# A nanobody against the helix and strand of UPF0102 protein BH708_18805

How does one binder satisfy charged side chains, greasy side chains and bare backbone, all within a single patch? That was the problem posed by our target, UPF0102 protein BH708_18805 from Actinomycetota. Its site combined a helix, part acidic and part hydrophobic, with a neighbouring strand, and any polar group that lost its water there would need a new partner.

Here is the target: MTTAELGRAGEDLAAEHLVACGWQIIERNLQLSQGELDIVALAHTTLVFVEVKTRRTFVTGVPQAAVTTAKLRRLRRLAGEYLMERSTPHRDVRVDVIGVHAHLDGTFSLEHLEAV

And here is the starting nanobody: EVQLVESGGGLVQPGGSLRLSCAASGRTFGIPVMAWYRQAPGKGRELVAGISDGGNPKYADSVKGRFTISRDNAKNTLYLQMNSLRPEDTAVYYCVALQLLLADRGRNIYPYKTYWGQGTLVTVSS

In silico complex, binder last:
């Protein structure tokens, strides 16, 4: 599986996970002027901007969905651009990160960090 | 330990319709997501549509407005109604189930096991 194929599989799993949680997916892979938003979703009345990180795992371990300060600033900037250009109804805004790890036994582990 | 059996594929003319079915059996508890993937000749597998156990669907852009996914949880059966079929819809269609294993909710860890059916061929041709 190529790096691009793995990334797409991880984003698909993340989106499927969010749908299973009852969230409404609004956008996927949305290109904006300063970059791309991986997933825009509604969790009830909260509009959530979700970054997805996918990694291969060759040893056992639990995924860690860490995000750098620079990436958080970029995500917040993109979220602001979205809000200026779209009128999706919401009461609150949030940024989340989902880490996806593909294991050697064919299973996936997903870690969902809320309100980063 | 989940078995998936697809049916309903076949040969159809452009503009025609087909309804795919997928019966799930075995240890079918904890399947929050079922989906249809397809693989056209010479291409990779791609998501067509998915649906949660609460009935929340999602669709690939290429099939929105033409395909409808649905799920009968009591029968453990997944459906795909395919309308306005085009030659580019020709593919082997696979039923997929994502089983959520024992989740570690205290650590926000969600282990999934994916099951695939054998596939059903859909050919859209004059």
């Amino acid at each position: 599986m190529t790096t691009a194929e793995l990334g797409r599989a991880g984003e698909d799993l993340a989106a499927e996970h969010l749908v299973a949680c009852g969230w409404q997916i609004i956008e996927r892979n949305l290109q904006l002027s300063q970059g791309e938003l991986d997933i825009v979703a509604l969790a009830h009345t909260t509009l959530v901007f979700v970054e997805v990180k996918t990694r291969r795992t060759f040893v056992t371990g639990v995924p860690q969905a860490a995000v750098t300060t620079a990436k958080l600033r970029r995500l917040r900037r993109l979220a602001g651009e979205y809000l200026m250009e779209r009128s999706t109804p919401h009461r609150d805004v949030r940024v989340d990160v989902i880490g996806v790890h593909a294991h050697l036994d064919g299973t996936f582990s997903l870690e969902h960090l809320e309100a980063v | 330990e989940v078995q998936l059996v697809e049916s309903g594929g076949g040969l159809v003319q452009p503009g025609g319709s087909l309804r795919l079915s997928c019966a799930a059996s075995g240890r079918t508890f904890g399947i929050p997501v079922m989906a249809w993937y397809r693989q056209a000749p010479g291409k990779g597998r791609e998501l067509v549509a998915g649906i949660s156990d609460g009935g929340n669907p999602k669709y690939a852009d290429s099939v929105k407005g033409r395909f409808t996914i649905s799920r009968d949880n009591a029968k453990n059966t997944l459906y795909l109604q395919m309308n306005s079929l085009r030659p580019e819809d020709t593919a082997v269609y696979y039923c997929v189930a994502l089983q959520l294993l024992l989740a570690d909710r205290g650590r926000n860890i969600y282990p999934y096991k994916t099951y695939w059916g054998q596939g059903t061929l859909v050919t859209v041709s004059s």

The structures and outcomes that follow are computed predictions, plausible but never verified by measurement. Numbering runs sequentially along each chain, with no antibody scheme. I will always flag the target's residues, so all others belong to the binder. Each trial made substitutions in the best design so far, the incumbent, and was compared with it.

## CDR3 on the strand, CDR1 and CDR2 on the helix

Trial 1 put I109F and Y110H on the binder, and predicted affinity decreased relative to the incumbent. In CDR3, I109 had rested on target V62, while Y110 lay against target H17 and L110 and paired backbones with the latter. The variant could not be placed reliably, so neither substitution could be singled out.

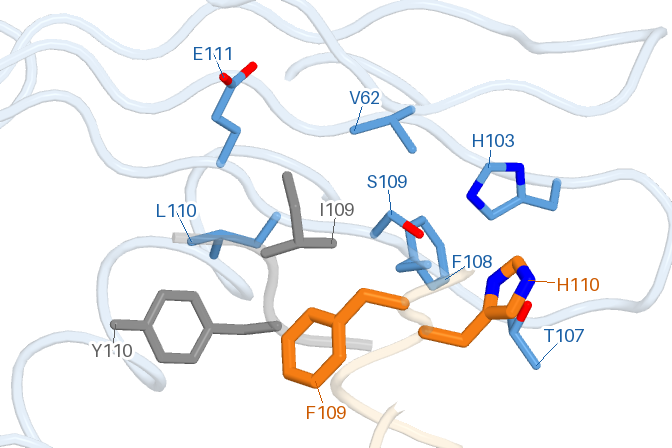
I109F and Y110H laid onto the earlier pose, with old side chains gray, new ones orange, and target residues, including V62 and L110, blue. These views use one predicted model apiece and draw its polar contacts as dashes; a bond that most other predictions lack is treated as absent in the text.

In trial 2, the modelled grip of the L98R and R107G variant loosened. L98 had touched L13 and E16 on the target's helix, whereas R107 had no lasting partner. Glycine may have made CDR3 too flexible, but without a trustworthy pose its effect could not be separated from the new arginine's.

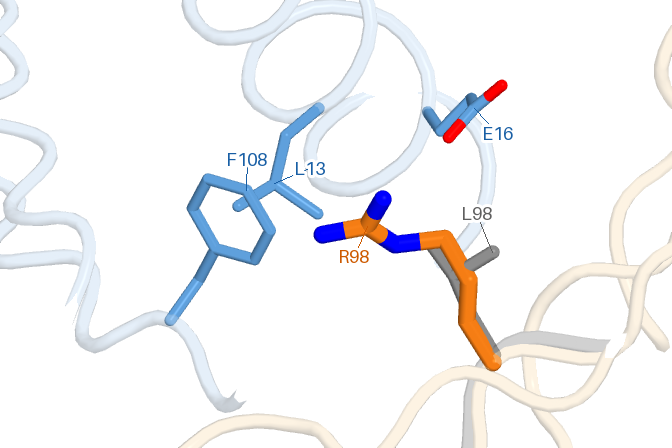
L98R laid onto the earlier pose, beside target L13, E16 and F108.

For trial 3, V33Y with R107G, the predicted binding outcome was a loss against the incumbent. V33, in CDR1, had sat against target E16, where a tyrosine might have been too bulky. The new contacts were uncertain, however, and R107G was again a suspect.

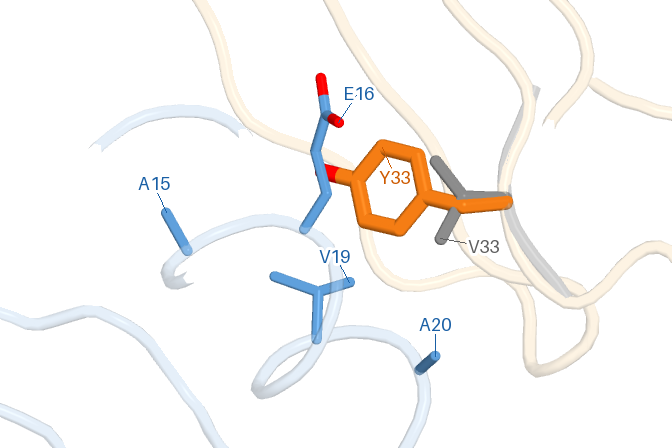
V33Y superimposed on the earlier pose, with target E16, V19 and A20.

Trial 4 combined N56A, K58E and Y110W, and the expected effect on affinity was detrimental. In CDR2, N56 had grazed target V19 and G22, and K58 had stood near the positive charge of target R28. Reversing the lysine's charge looked helpful on paper, but any benefit may have been outweighed by trimming N56 or enlarging the ring beside target H17. No dependable structure settled the question.

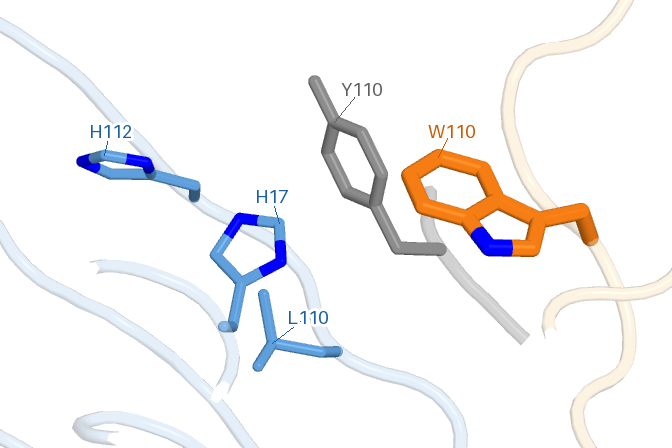
Y110W overlaid on the earlier pose, with target H17, L110 and H112.

Trial 5 introduced N108H and Y110R, and computed affinity fell below the incumbent's. N108 and Y110 had hydrogen-bonded, backbone to backbone, with target H112 and L110 respectively. The variant's position was unresolved, though a flexible cation plausibly made a poor replacement for the ring against target H17.

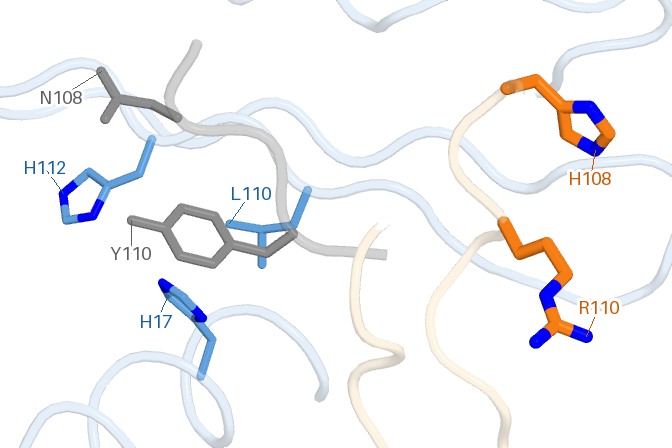
Y110R and N108H laid onto the earlier pose, near target H17, L110 and H112.

With R107N and Y112S, in trial 6, the predicted grip slackened. R107 had made no steady contact, but Y112 had covered target L13 and H17, hydrogen-bonded to that histidine, and paired backbones with target F108. Serine was probably too short to bridge helix and strand, although its placement was uncertain.

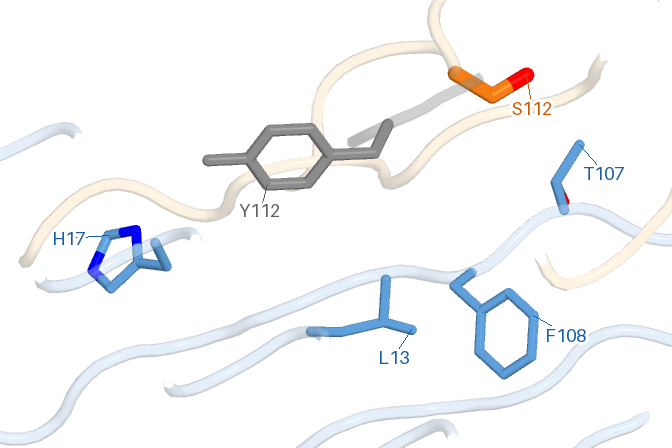
Y112S with target L13, H17, T107 and F108.

The computed outcome of trial 7, which made S52Y, Y110H and Y112V, was a loss in binding. S52 had nestled against target V19, and both tyrosines had leaned on target H17. Crowding in CDR2 or thinner packing in CDR3 could have been responsible, but no convincing complex emerged.

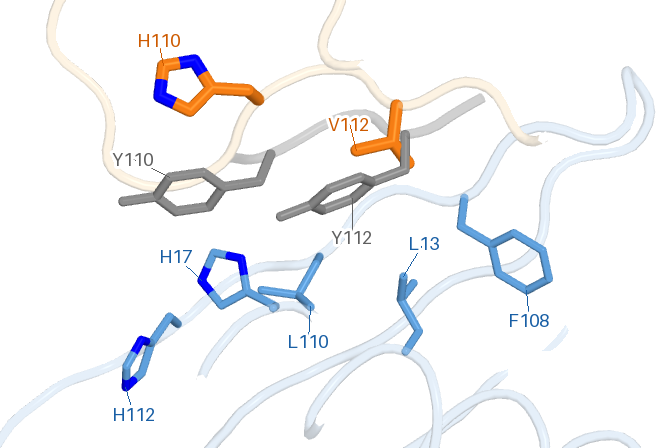
Y112V and Y110H superimposed on the earlier pose, with target L13, H17, F108 and L110.

Trial 8 paired Y110W with Y112S, to the detriment of predicted affinity. Of the two rings meeting target H17, one grew and the other vanished. The new arrangement was unclear, but extra bulk at 110 apparently could not make up for its removal at 112.

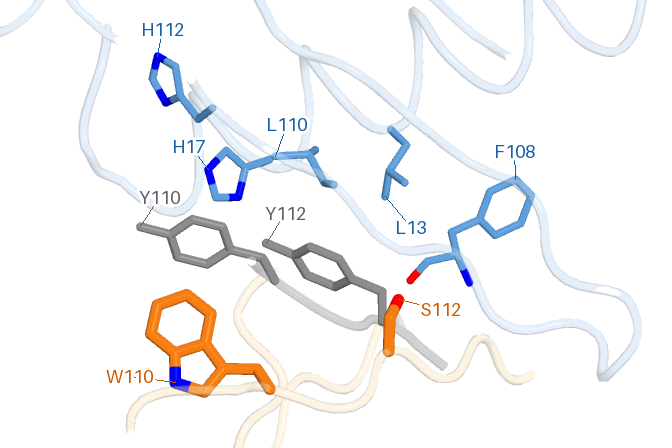
Y110W and Y112S overlaid on the earlier pose, beside target L13, H17, F108 and L110.

Trial 9 brought V33E, N108L and K113D, and modelled affinity decreased. V33 had contacted target E16, so a glutamate there risked repulsion. N108 had bonded to the backbone of target H112, and K113 had brushed target D105 and T107, another potentially awkward place for an acid. With no reliable pose, these remained conjectures, and the starting design was still the incumbent.

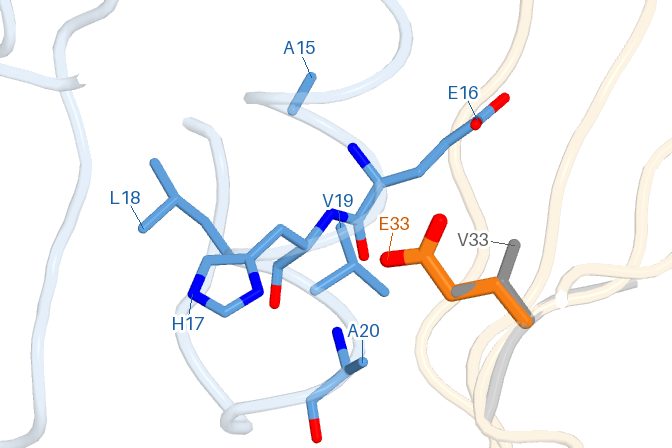
V33E laid onto the earlier pose, along target residues A15 to A20.

## The strand's edge and the helix's glutamate

In trial 10, with P57T and P111V, the predicted grip tightened greatly. Neither proline nor threonine at 57 held a steady contact, and V111 only skimmed target F108 and S109, as proline had, along with target T107. The clearer changes lay elsewhere: N56 settled against target V19 and G22 and hydrogen-bonded to the valine's backbone, while P32 lost its packing with target A20, and Y110 with target L110.

Contacts at the substituted positions explained little. Proline restricts the backbone and lacks an amide hydrogen, so replacing one or both may have let the loops seat better. Both substitutions were carried forward.

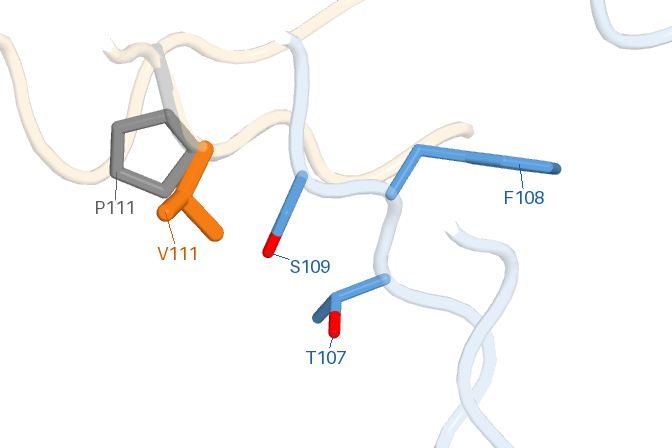
P111V beside target T107, F108 and S109.

For L98R, Y110F and K113H, in trial 11, the modelled binding outcome was a gain over the new incumbent. R98 kept leucine's contact with target L13 and added a salt bridge to target E16. F110 preserved the packing against target H17 and the backbone bond to target L110, suggesting that the hydroxyl was dispensable. H113 stayed on target T107 but lacked the bond that lysine had by then formed to the backbone of target D105.

Elsewhere, S52 reached target A20, while N56 and Y112 gave up some contacts. The salt bridge is an attractive explanation, but it was never isolated, and L98R had been part of a loss in trial 2, with R107G and both prolines present. All three substitutions entered the incumbent.

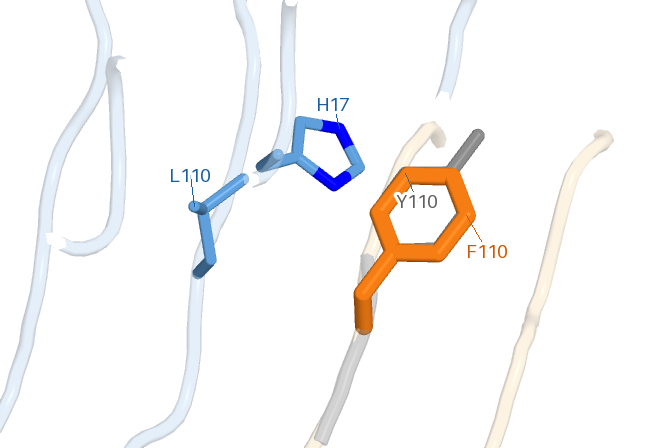
Y110F with target H17 and L110.

Trial 12 made I109M and V111M, with essentially no effect on affinity expected. M109 retained target E111 but let go of target V62. Valine at 111 had by now settled on target S109, whereas methionine merely brushed that residue and its surroundings. Longer side chains seemed to add nothing here, and the incumbent stayed.

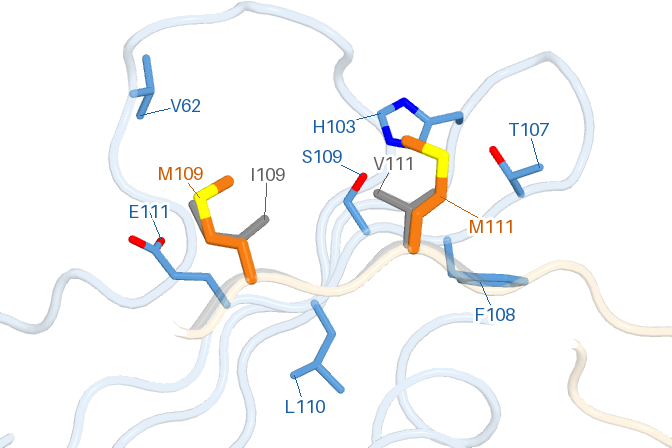
V111M and I109M among target residues including V62, S109 and E111.

## Around the helix's valine and histidine

Trial 13 placed K58M and H113K on the binder, and predicted affinity increased. K58 had lain against target I25 and R28, pressing like charges together. M58 instead met a hydrophobic patch formed by target A15, V19 and I25. The restored K113 touched target T107, just as histidine had.

Meanwhile, N56 regained target G22 and a hydrogen bond to the backbone of target W23, R98 added packing against target E16, and S52 left target A20. Trading repulsion for nonpolar contact probably helped, though the substitutions were tested only together. Both were kept.

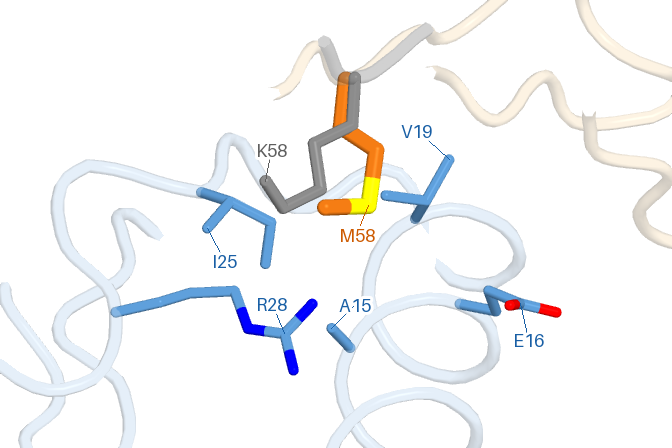
K58M with target A15, V19, I25 and R28.

In trial 14, the computed grip of the A35K and N56Q variant loosened sharply. A35 had hardly reached target E16, and lysine formed a salt bridge with it. Yet framework Y37 lost its hydrogen bond to that same glutamate and its contact with target D12, and V33 came off target A20. Q56 still touched target V19, but lost target G22 and the hydrogen bonds to the backbone of target V19 and W23. The new ion pair apparently could not repay that disruption.

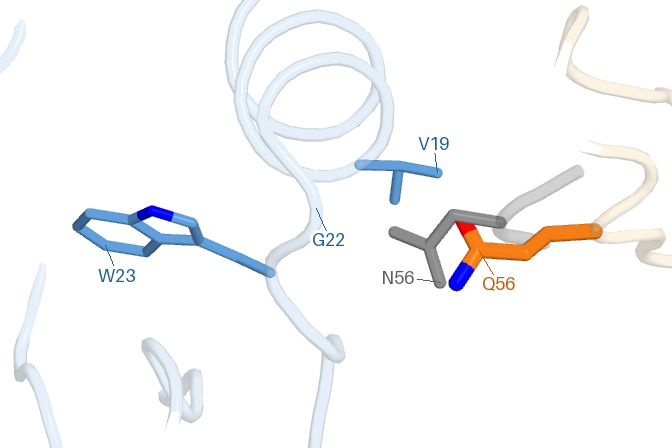
N56Q beside target V19, G22 and W23.

The predicted binding outcome for S52Q and Y112H, in trial 15, was a heavy loss. Q52 kept serine's contact with target V19 and added packing and a hydrogen bond at target A20, while Y37 gained a bond to target D12. At 112, histidine held on to target L13 and the backbone of target F108, but neither packed against nor bonded to target H17. Losing that partner may have outweighed the additions.

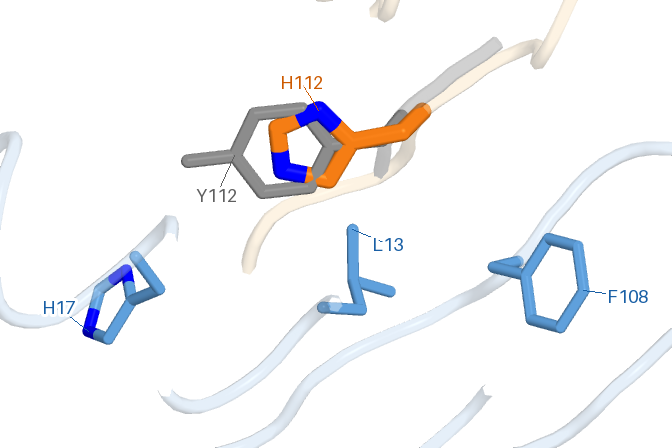
Y112H with target L13, H17 and F108.

Trial 16 combined P32L, V33K and Y112N, and the expected effect on affinity was severely detrimental. P32 had only grazed target A20, V33 had fitted against target E16 and A20, and Y112 had spanned target L13 and H17. The variant had no credible pose. Removing the ring was a likely cost, though the CDR1 changes may also have contributed.

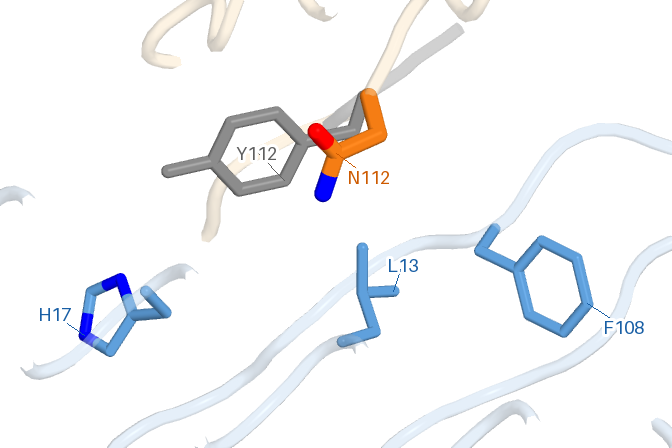
Y112N near target L13, H17 and F108.

## What the helix and strand ask of a binder

The best design came from trial 13. It carried P57T, K58M, L98R, Y110F and P111V, had a confidently modelled interface, and was predicted to bind far better than the start.

Its sequence was: EVQLVESGGGLVQPGGSLRLSCAASGRTFGIPVMAWYRQAPGKGRELVAGISDGGNTMYADSVKGRFTISRDNAKNTLYLQMNSLRPEDTAVYYCVARQLLLADRGRNIFVYKTYWGQGTLVTVSS

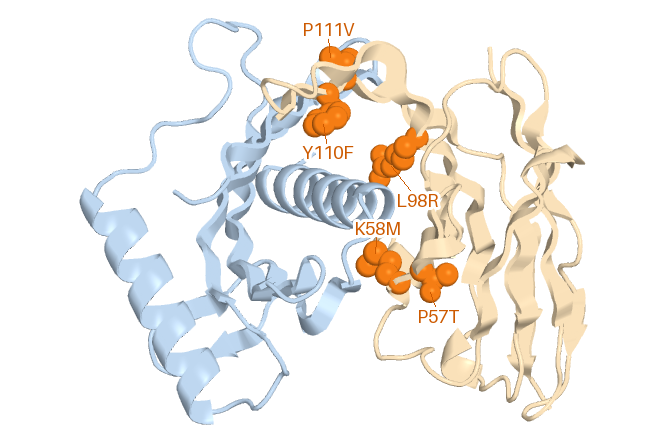
The whole final complex, with the target pale blue, the binder pale orange, and side chains that differ from the start as orange spheres.

Along the strand, the predictions favored a CDR3 whose positions 108, 110 and 112 paired backbones with target H112, L110 and F108. Target H17 was best served by phenylalanine or tyrosine at 110 and tyrosine at 112. Every variant that replaced Y112 fared worse, though each carried other changes too.

On the helix, they favored surrounding target E16 with a compact V33, a hydrogen-bonding Y37, a nonpolar L47 and a positive R98. Around target V19, they favored a small S52, an N56 that bonded to the target's backbone, and an uncharged, hydrophobic M58.

With the caveat that substitutions always came in groups, the predictions argued against keeping both prolines at 57 and 111, leaving a positive charge beside target R28, or buying new contacts at the expense of established hydrogen bonds.